# Substitutions in a minibinder against a bacterial DNA repair methyltransferase

The target is a bacterial methylated-DNA--protein-cysteine methyltransferase, which repairs DNA by transferring a methyl group from a damaged base to one of its own cysteines.

Target sequence: MDGKNKNRATPPKRSAKRNTKRVASAITHYTFLECLVGRLMLAGGDGVLMLINFPTGSQALTPETSWSRDDTMFAEAACQLREYFAGDRTEFTMPLEMDGTDFQKDVWVALRDVPFGATVSYGELARRVGRPNASRAVGAANHANPLPIVIPCHRVIGADRSLTGFGGGLETKQKLLAFENPMGFAPDAQQDLFADA

Starting minibinder, 77 residues: MSDEERLREYKEILRRWAERDPIVRAVFKNFERRLEANGGRPELAEEFGRKALYWFILFVLPPEGNEELLRVYRAPR

Predicted complex (target, then binder):
Amino acid sequence: MDGKNKNRATPPKRSAKRNTKRVASAITHYTFLECLVGRLMLAGGDGVLMLINFPTGSQALTPETSWSRDDTMFAEAACQLREYFAGDRTEFTMPLEMDGTDFQKDVWVALRDVPFGATVSYGELARRVGRPNASRAVGAANHANPLPIVIPCHRVIGADRSLTGFGGGLETKQKLLAFENPMGFAPDAQQDLFADA
Amino acid sequence: MSDEERLREYKEILRRWAERDPIVRAVFKNFERRLEANGGRPELAEEFGRKALYWFILFVLPPEGNEELLRVYRAPR
């Protein structure tokens, strides 16, 4: 009955905050890459990419003062991202590190199998990770993805095609989806633009 | 204008802009990739025009490109 003494110390404090803090504390170097969605920050250590950060949205951040700028450390990752944004690459092979809970990593591994230009619903992704009733938890893991684009969290949308749950913001998600599949994705709001134009 | 003519005009407009603008170039490559995957069907000409116009509007591209696409979109069938 009284969960205050025991239960309060266990479930809520162990989840997302520890994982986010561990990724940030391992990072030593960063660089920037200009692209379609603005100035991305690439960060990590020892040549391993650990974080991609959009300039906008709820997860936007500036480099910590303890990090050193190094425009050469992530040369492979930067090259592949430039090729992706040039329309010349649809898959990524750079070294990276996924740091998170076992469930988060299961979701991120399943995300890597969603092809360029395709989408899946949160429910379908939940089924693929063996948790068919866990769509909300899958959405939370998708939002916690430290390596967007490379781990394609933008390719998960609502069954009604809603674009919620993206740390780079709705506009960034729309741009990435439309960039990958210009023929297959257009919000209904764009018909109003054709009528006015 | 037939659907085949309309699709040809859309592609030519985007090709010319792709020579001038790297963002348009990348988007055009992805349009072509999807068209080839769908067999390049001319009946998709109106949707092709809307998607291209959507990209110009969404990414704040020059309005003369939008006007070129609108001219083809609005041409009598």

The site combined target residues A86 to D88, F116 and a stretch of helix and loop from about K175 onward. Binder helix 2 lay against target A86 and F179, while helix 3 ran past target M183 toward F194. All structures and outcomes here were computed, and none was measured. Each variant was compared with the parent sequence, meaning the best design up to that point.

## A26L

The A26L variant's predicted grip on the target was far looser than before. Binder A26, in helix 2, had nestled against target A86 and F179, and with leucine the complex could not be placed reliably. The space probably suits a methyl group but not a larger, branched side chain.

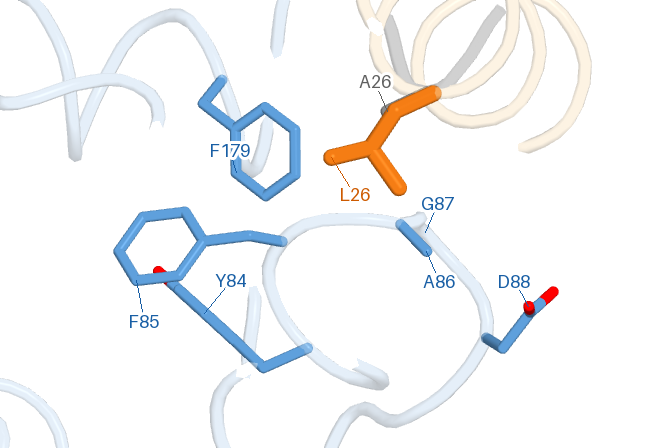
A26L laid onto the parent's pose near target A86 and F179, with the old side chain gray, the new one orange and target residues blue. Throughout, dashed lines are the polar contacts of just the one model drawn; the text follows the consensus of the predictions, so the two can differ.

## K29T/F31S

Where K29T/F31S was made, predicted affinity slipped. In helix 2, binder K29 had touched target G87 and formed a salt bridge with D88, while binder F31 grazed target P182. No dependable pose emerged. Threonine cannot form a salt bridge and serine offers little nonpolar surface, so either could have contributed.

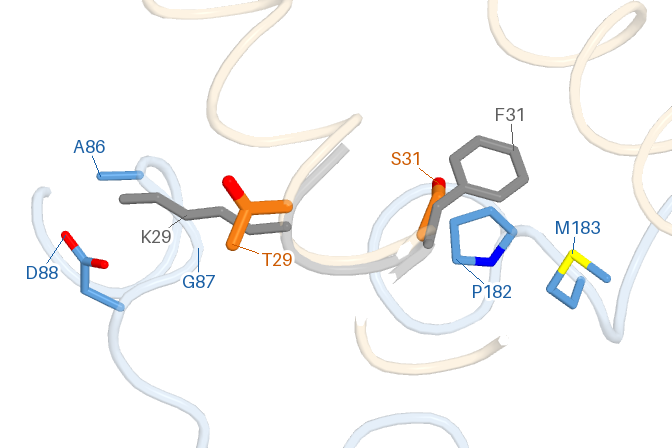
K29T/F31S laid onto the parent's pose beside target G87, D88, P182 and M183.

## R34S

Taken on its own, R34S appeared to favor binding in the model. Binder R34, in helix 2, had hydrogen-bonded to target N181 and rested against N181 and M183. Serine kept these contacts and added a hydrogen bond to the M183 backbone, suggesting that a short polar side chain fits closely here. R34S entered the parent sequence.

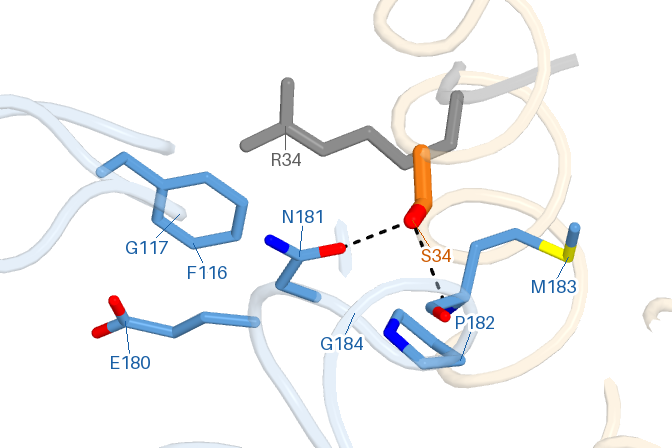
R34S beside target N181, P182 and M183.

## E47I/F48R

The modelled interface after E47I/F48R was plausibly less stable. Both helix 3 residues had touched target M183. Arginine still did, but isoleucine made no steady contact, and binder K51 lost its hydrogen bond to the M183 backbone. A charged group may be a poor replacement for an aromatic ring beside methionine, although the substitutions were not separated.

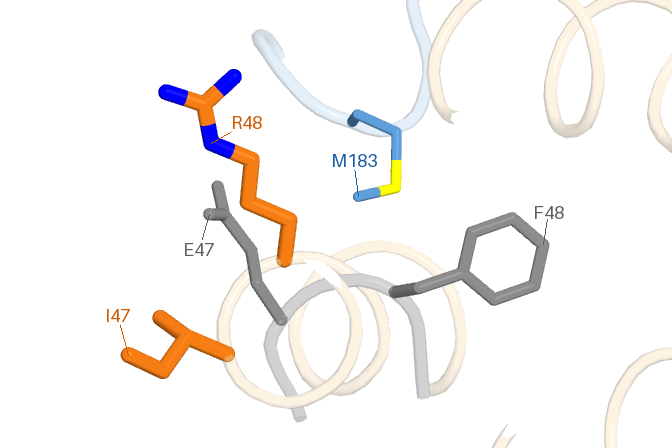
E47I/F48R around target M183.

## K29R/F48T

For the binder in complex with the target, K29R/F48T was predicted to reduce affinity. Binder R29 kept the salt bridge to target D88 but gave up G87, while binder T48 still reached target M183. Binder W55 gained contact with target P187 as Y54 lost it, and the binder's E47 contact and K51 hydrogen bond with M183 disappeared. Helix 3 may have settled less favorably.

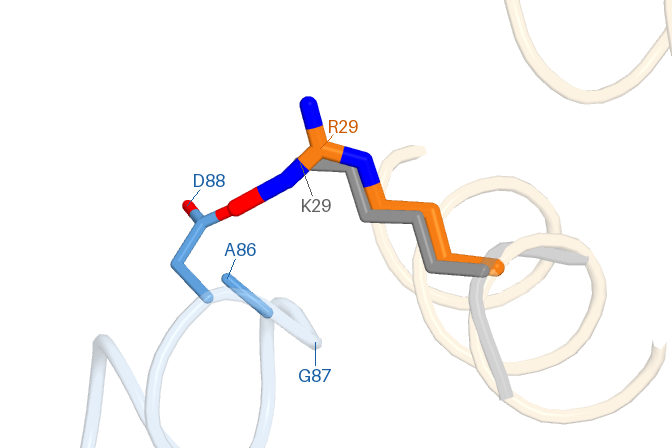
K29R beside target A86, G87 and D88.

## F31L

The F31L variant's computed grip was about as tight as before. Binder F31 had come to touch both target P182 and M183, and leucine retained only P182. Binder K51 lost its hydrogen bond to M183, while binder Y54 gained contact with target A186. A smaller hydrophobic residue seemed adequate, but the parent sequence kept F31.

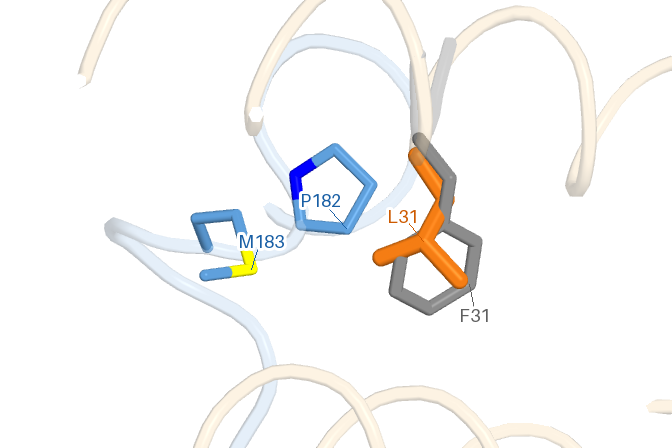
F31L beside target P182 and M183.

## R50K/Y54L

With R50K/Y54L in helix 3, expected affinity fell. Binder R50 had only brushed target F194, and lysine made no lasting contact. Binder Y54 had leaned on target P187, whereas leucine met F194, and binder S34 no longer nestled against target N181. Aromatic rings pair well with proline, so losing tyrosine may have been the greater cost.

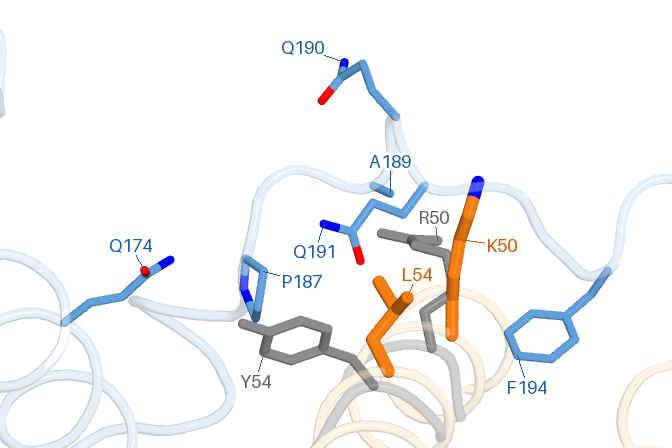
R50K/Y54L near target P187, Q190 and F194.

## A26D/S34T

Taken together, A26D/S34T appeared to disfavor predicted binding strongly. Binder D26 touched target F85 and A86 but left F179. Binder T34 touched only target P182, forfeiting serine's hydrogen bonds. Binder I23 and V27 reached target L36, while binder K29 and N30 shed contacts. Either a buried charge at 26 or a branched side chain at 34 could have unsettled helix 2.

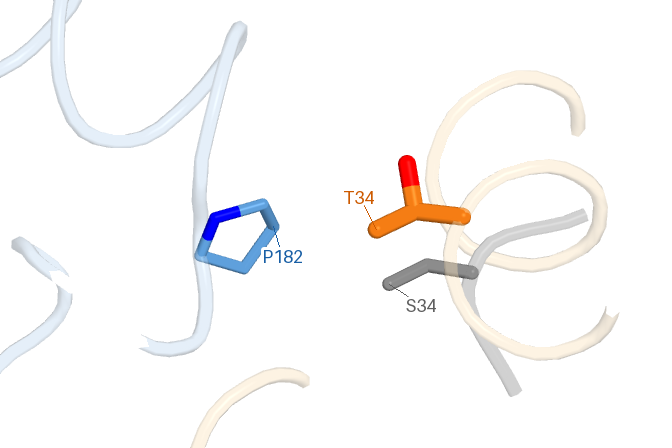
S34T beside target P182, with the parent binder laid onto the variant's pose.

## K51R

The predicted interface after K51R was plausibly as stable as before. Binder K51, in helix 3, had hydrogen-bonded to the target's M183 backbone and touched F185 and A186. Arginine bonded to the P182 backbone instead and touched P182, M183 and A186, while binder S34 and L35 lost some contact. One long, positive side chain apparently stood in for another, and the parent sequence kept lysine.

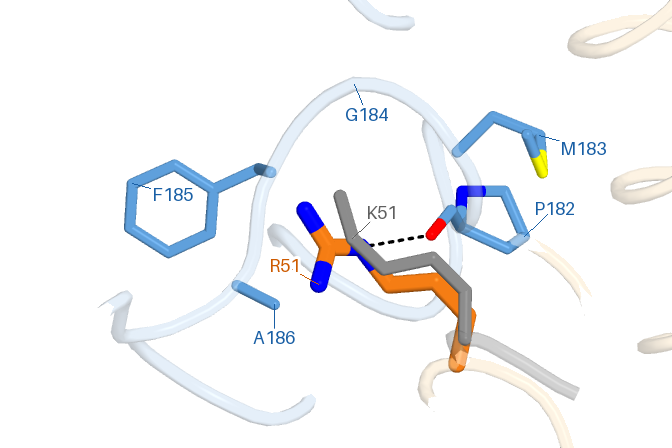
K51R beside target P182, M183 and A186.

## A26Y

In the modelled complex, A26Y was a strongly affinity-reducing change. Alanine's fit against target A86 and F179 gave way to a complex with no trustworthy pose. As with leucine, the likely cause was too much bulk for the space.

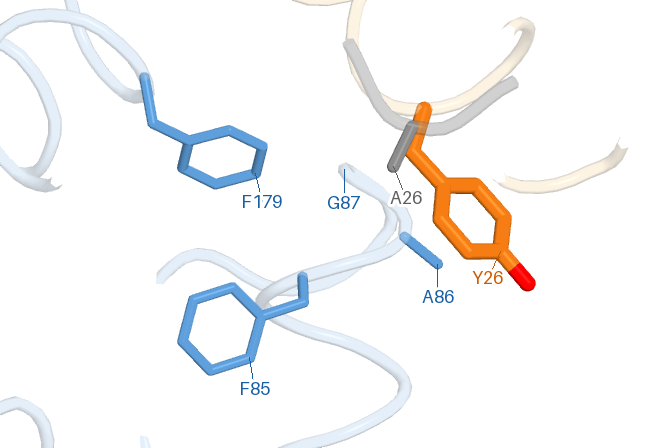
A26Y near target F85, A86, G87 and F179.

## L58M/R74K

The L58M/R74K variant's predicted grip was essentially unchanged. Neither leucine nor methionine at binder position 58, in helix 3, touched the target steadily. In helix 4, lysine preserved arginine's salt bridge to target D196, as its charge allows. Binder L35 lost contact with target M183 at no apparent net cost. Neither substitution was kept.

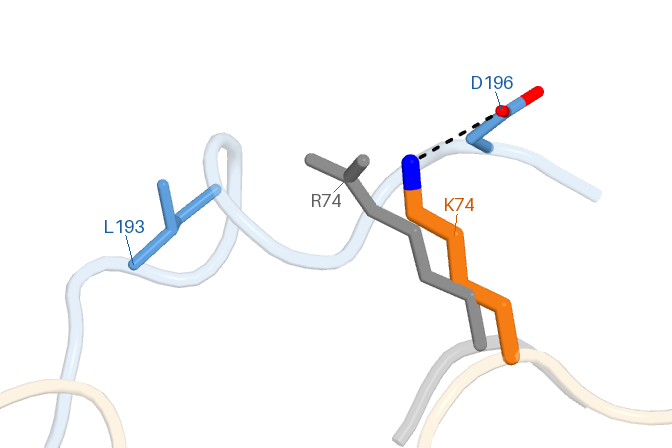
R74K near target L193 and D196.

## K51Y

Where K51Y was made, computed affinity slipped. Tyrosine lay against target P182, M183 and A186 but lacked lysine's backbone hydrogen bond, and binder E47 lost contact with M183. Since arginine had been tolerated, this position seemed to prefer a flexible, positively charged donor to a rigid ring.

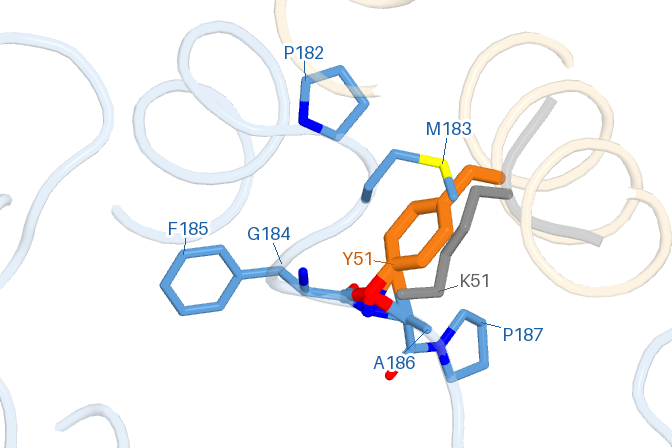
K51Y beside target P182, M183 and A186.

## E46D/V60G

As a pair, E46D/V60G appeared to favor binding in the prediction. Neither binder position 46, in helix 3, nor 60, in a loop, held a steady target contact before or after, so contacts do not explain the gain. Glycine may have let the loop bend more comfortably, but its effect was not isolated. Both joined R34S in the parent sequence.

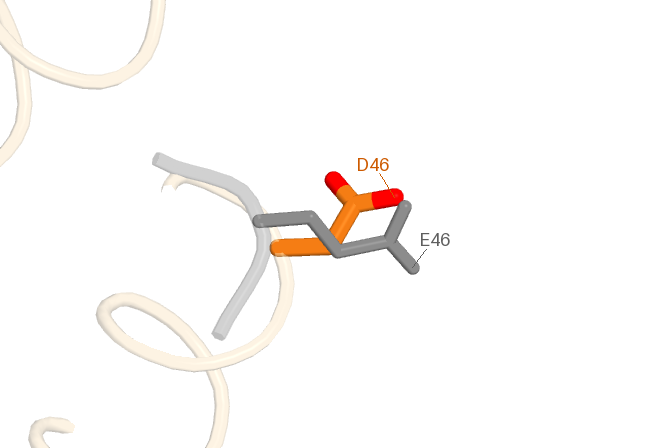
E46D, with no target residue close enough to be drawn.

## S34V/R74W

The modelled interface after S34V/R74W was plausibly much less stable. Binder V34 touched target M183 but, lacking a hydroxyl, lost the hydrogen bonds to N181 and M183. Binder R74 had by now been resting against target A197, whereas tryptophan met F194. Binder N30 and W55 both lost close contact with target F179, and W55 traded target A178 for P182. Losing serine is a reasonable explanation, though tryptophan may have contributed.

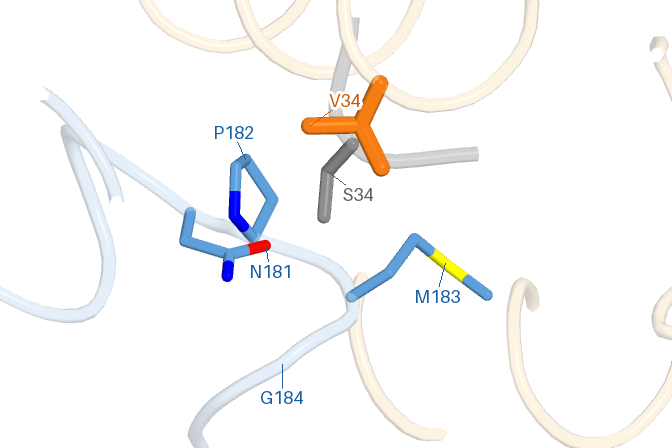
S34V beside target N181, P182 and M183.

## F48R/K51F

For the bound minibinder, F48R/K51F was predicted to reduce affinity greatly. Binder position 48 lost its hold on target M183. In this parent, binder K51 had touched target M183 and A186, hydrogen-bonded to the A186 backbone and formed a salt bridge with D188. Phenylalanine, incapable of either polar interaction, only touched A186. The pose shifted and binder W55 left target F179, perhaps because helix 3 had lost neighboring anchors together.

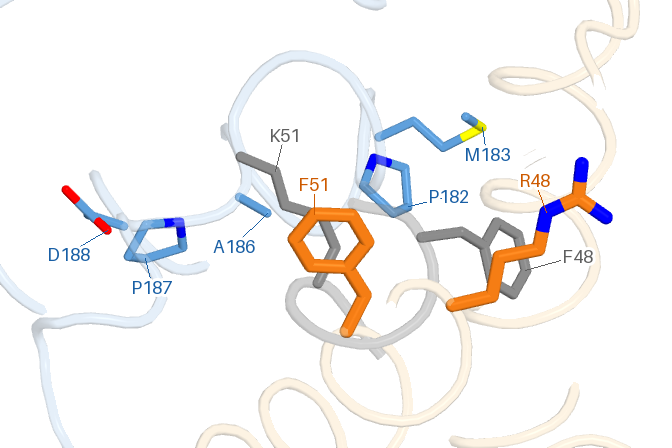
F48R/K51F near target M183, A186 and D188.

## N38L/W55S

The N38L/W55S variant's predicted grip was far tighter than before. In helix 2, binder N38 had only skimmed target M183, whereas leucine settled against it. In helix 3, binder W55 had covered target A178 and F179. Serine made no steady contact, and binder F59 took over that surface. Binder S34 lost its hydrogen bond to target N181.

Leucine probably suited the nonpolar methionine, and removing tryptophan may have made room for F59, but neither can be credited alone. Both were carried forward.

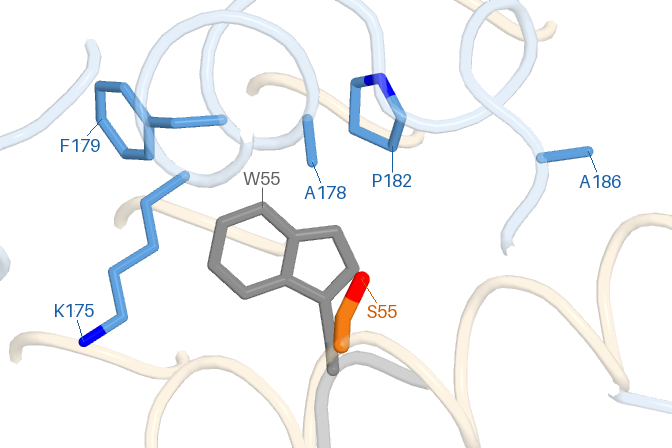
W55S near target K175, A178 and F179.

## R34S/N38L/E46D/W55S/V60G

The best design overall combined these substitutions. It ranked far above the start, and its interface was predicted with confidence.

Final sequence: MSDEERLREYKEILRRWAERDPIVRAVFKNFERSLEALGGRPELADEFGRKALYSFILFGLPPEGNEELLRVYRAPR

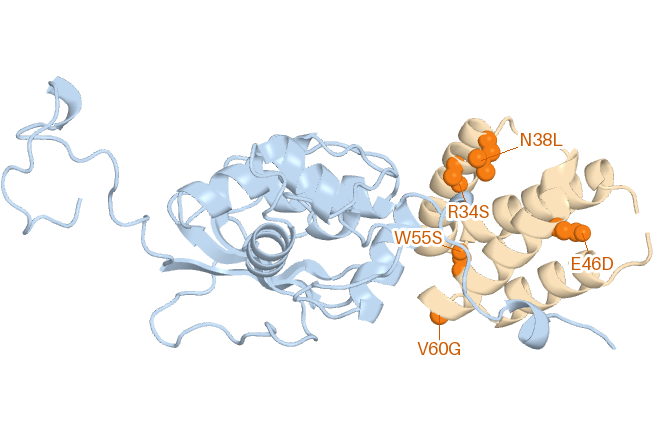
The final complex, with the target pale blue, the binder pale orange and side chains that differ from the start as orange spheres.

## What this target wants from a binder

The predictions favored nonpolar cover for target F179 and M183. Binder A26, V27, N30 and F59 surrounded F179, while F31, L35, L38 and F48 supplied hydrophobic contact with M183. Farther along, binder Y54 met target P187, and binder L53, I57 and Y73 gathered around target F194.

The favored polar groups mostly addressed the target's backbone, with binder N30 bonding to F179, R33 to G87, and S34 and K51 to M183. Binder K29 added a salt bridge to target D88. Position 34 fared best with serine, and position 51 with lysine or arginine.

The clearest thing to avoid was bulk at binder position 26, where alanine was preferred. Aromatic residues at 51 also fared poorly. On the weaker evidence of paired substitutions, the predictions disfavored threonine or valine at 34 and replacement of K29, F48 or Y54, and they favored D46 with G60 and a hydrophobic residue at 38 together with a small one at 55.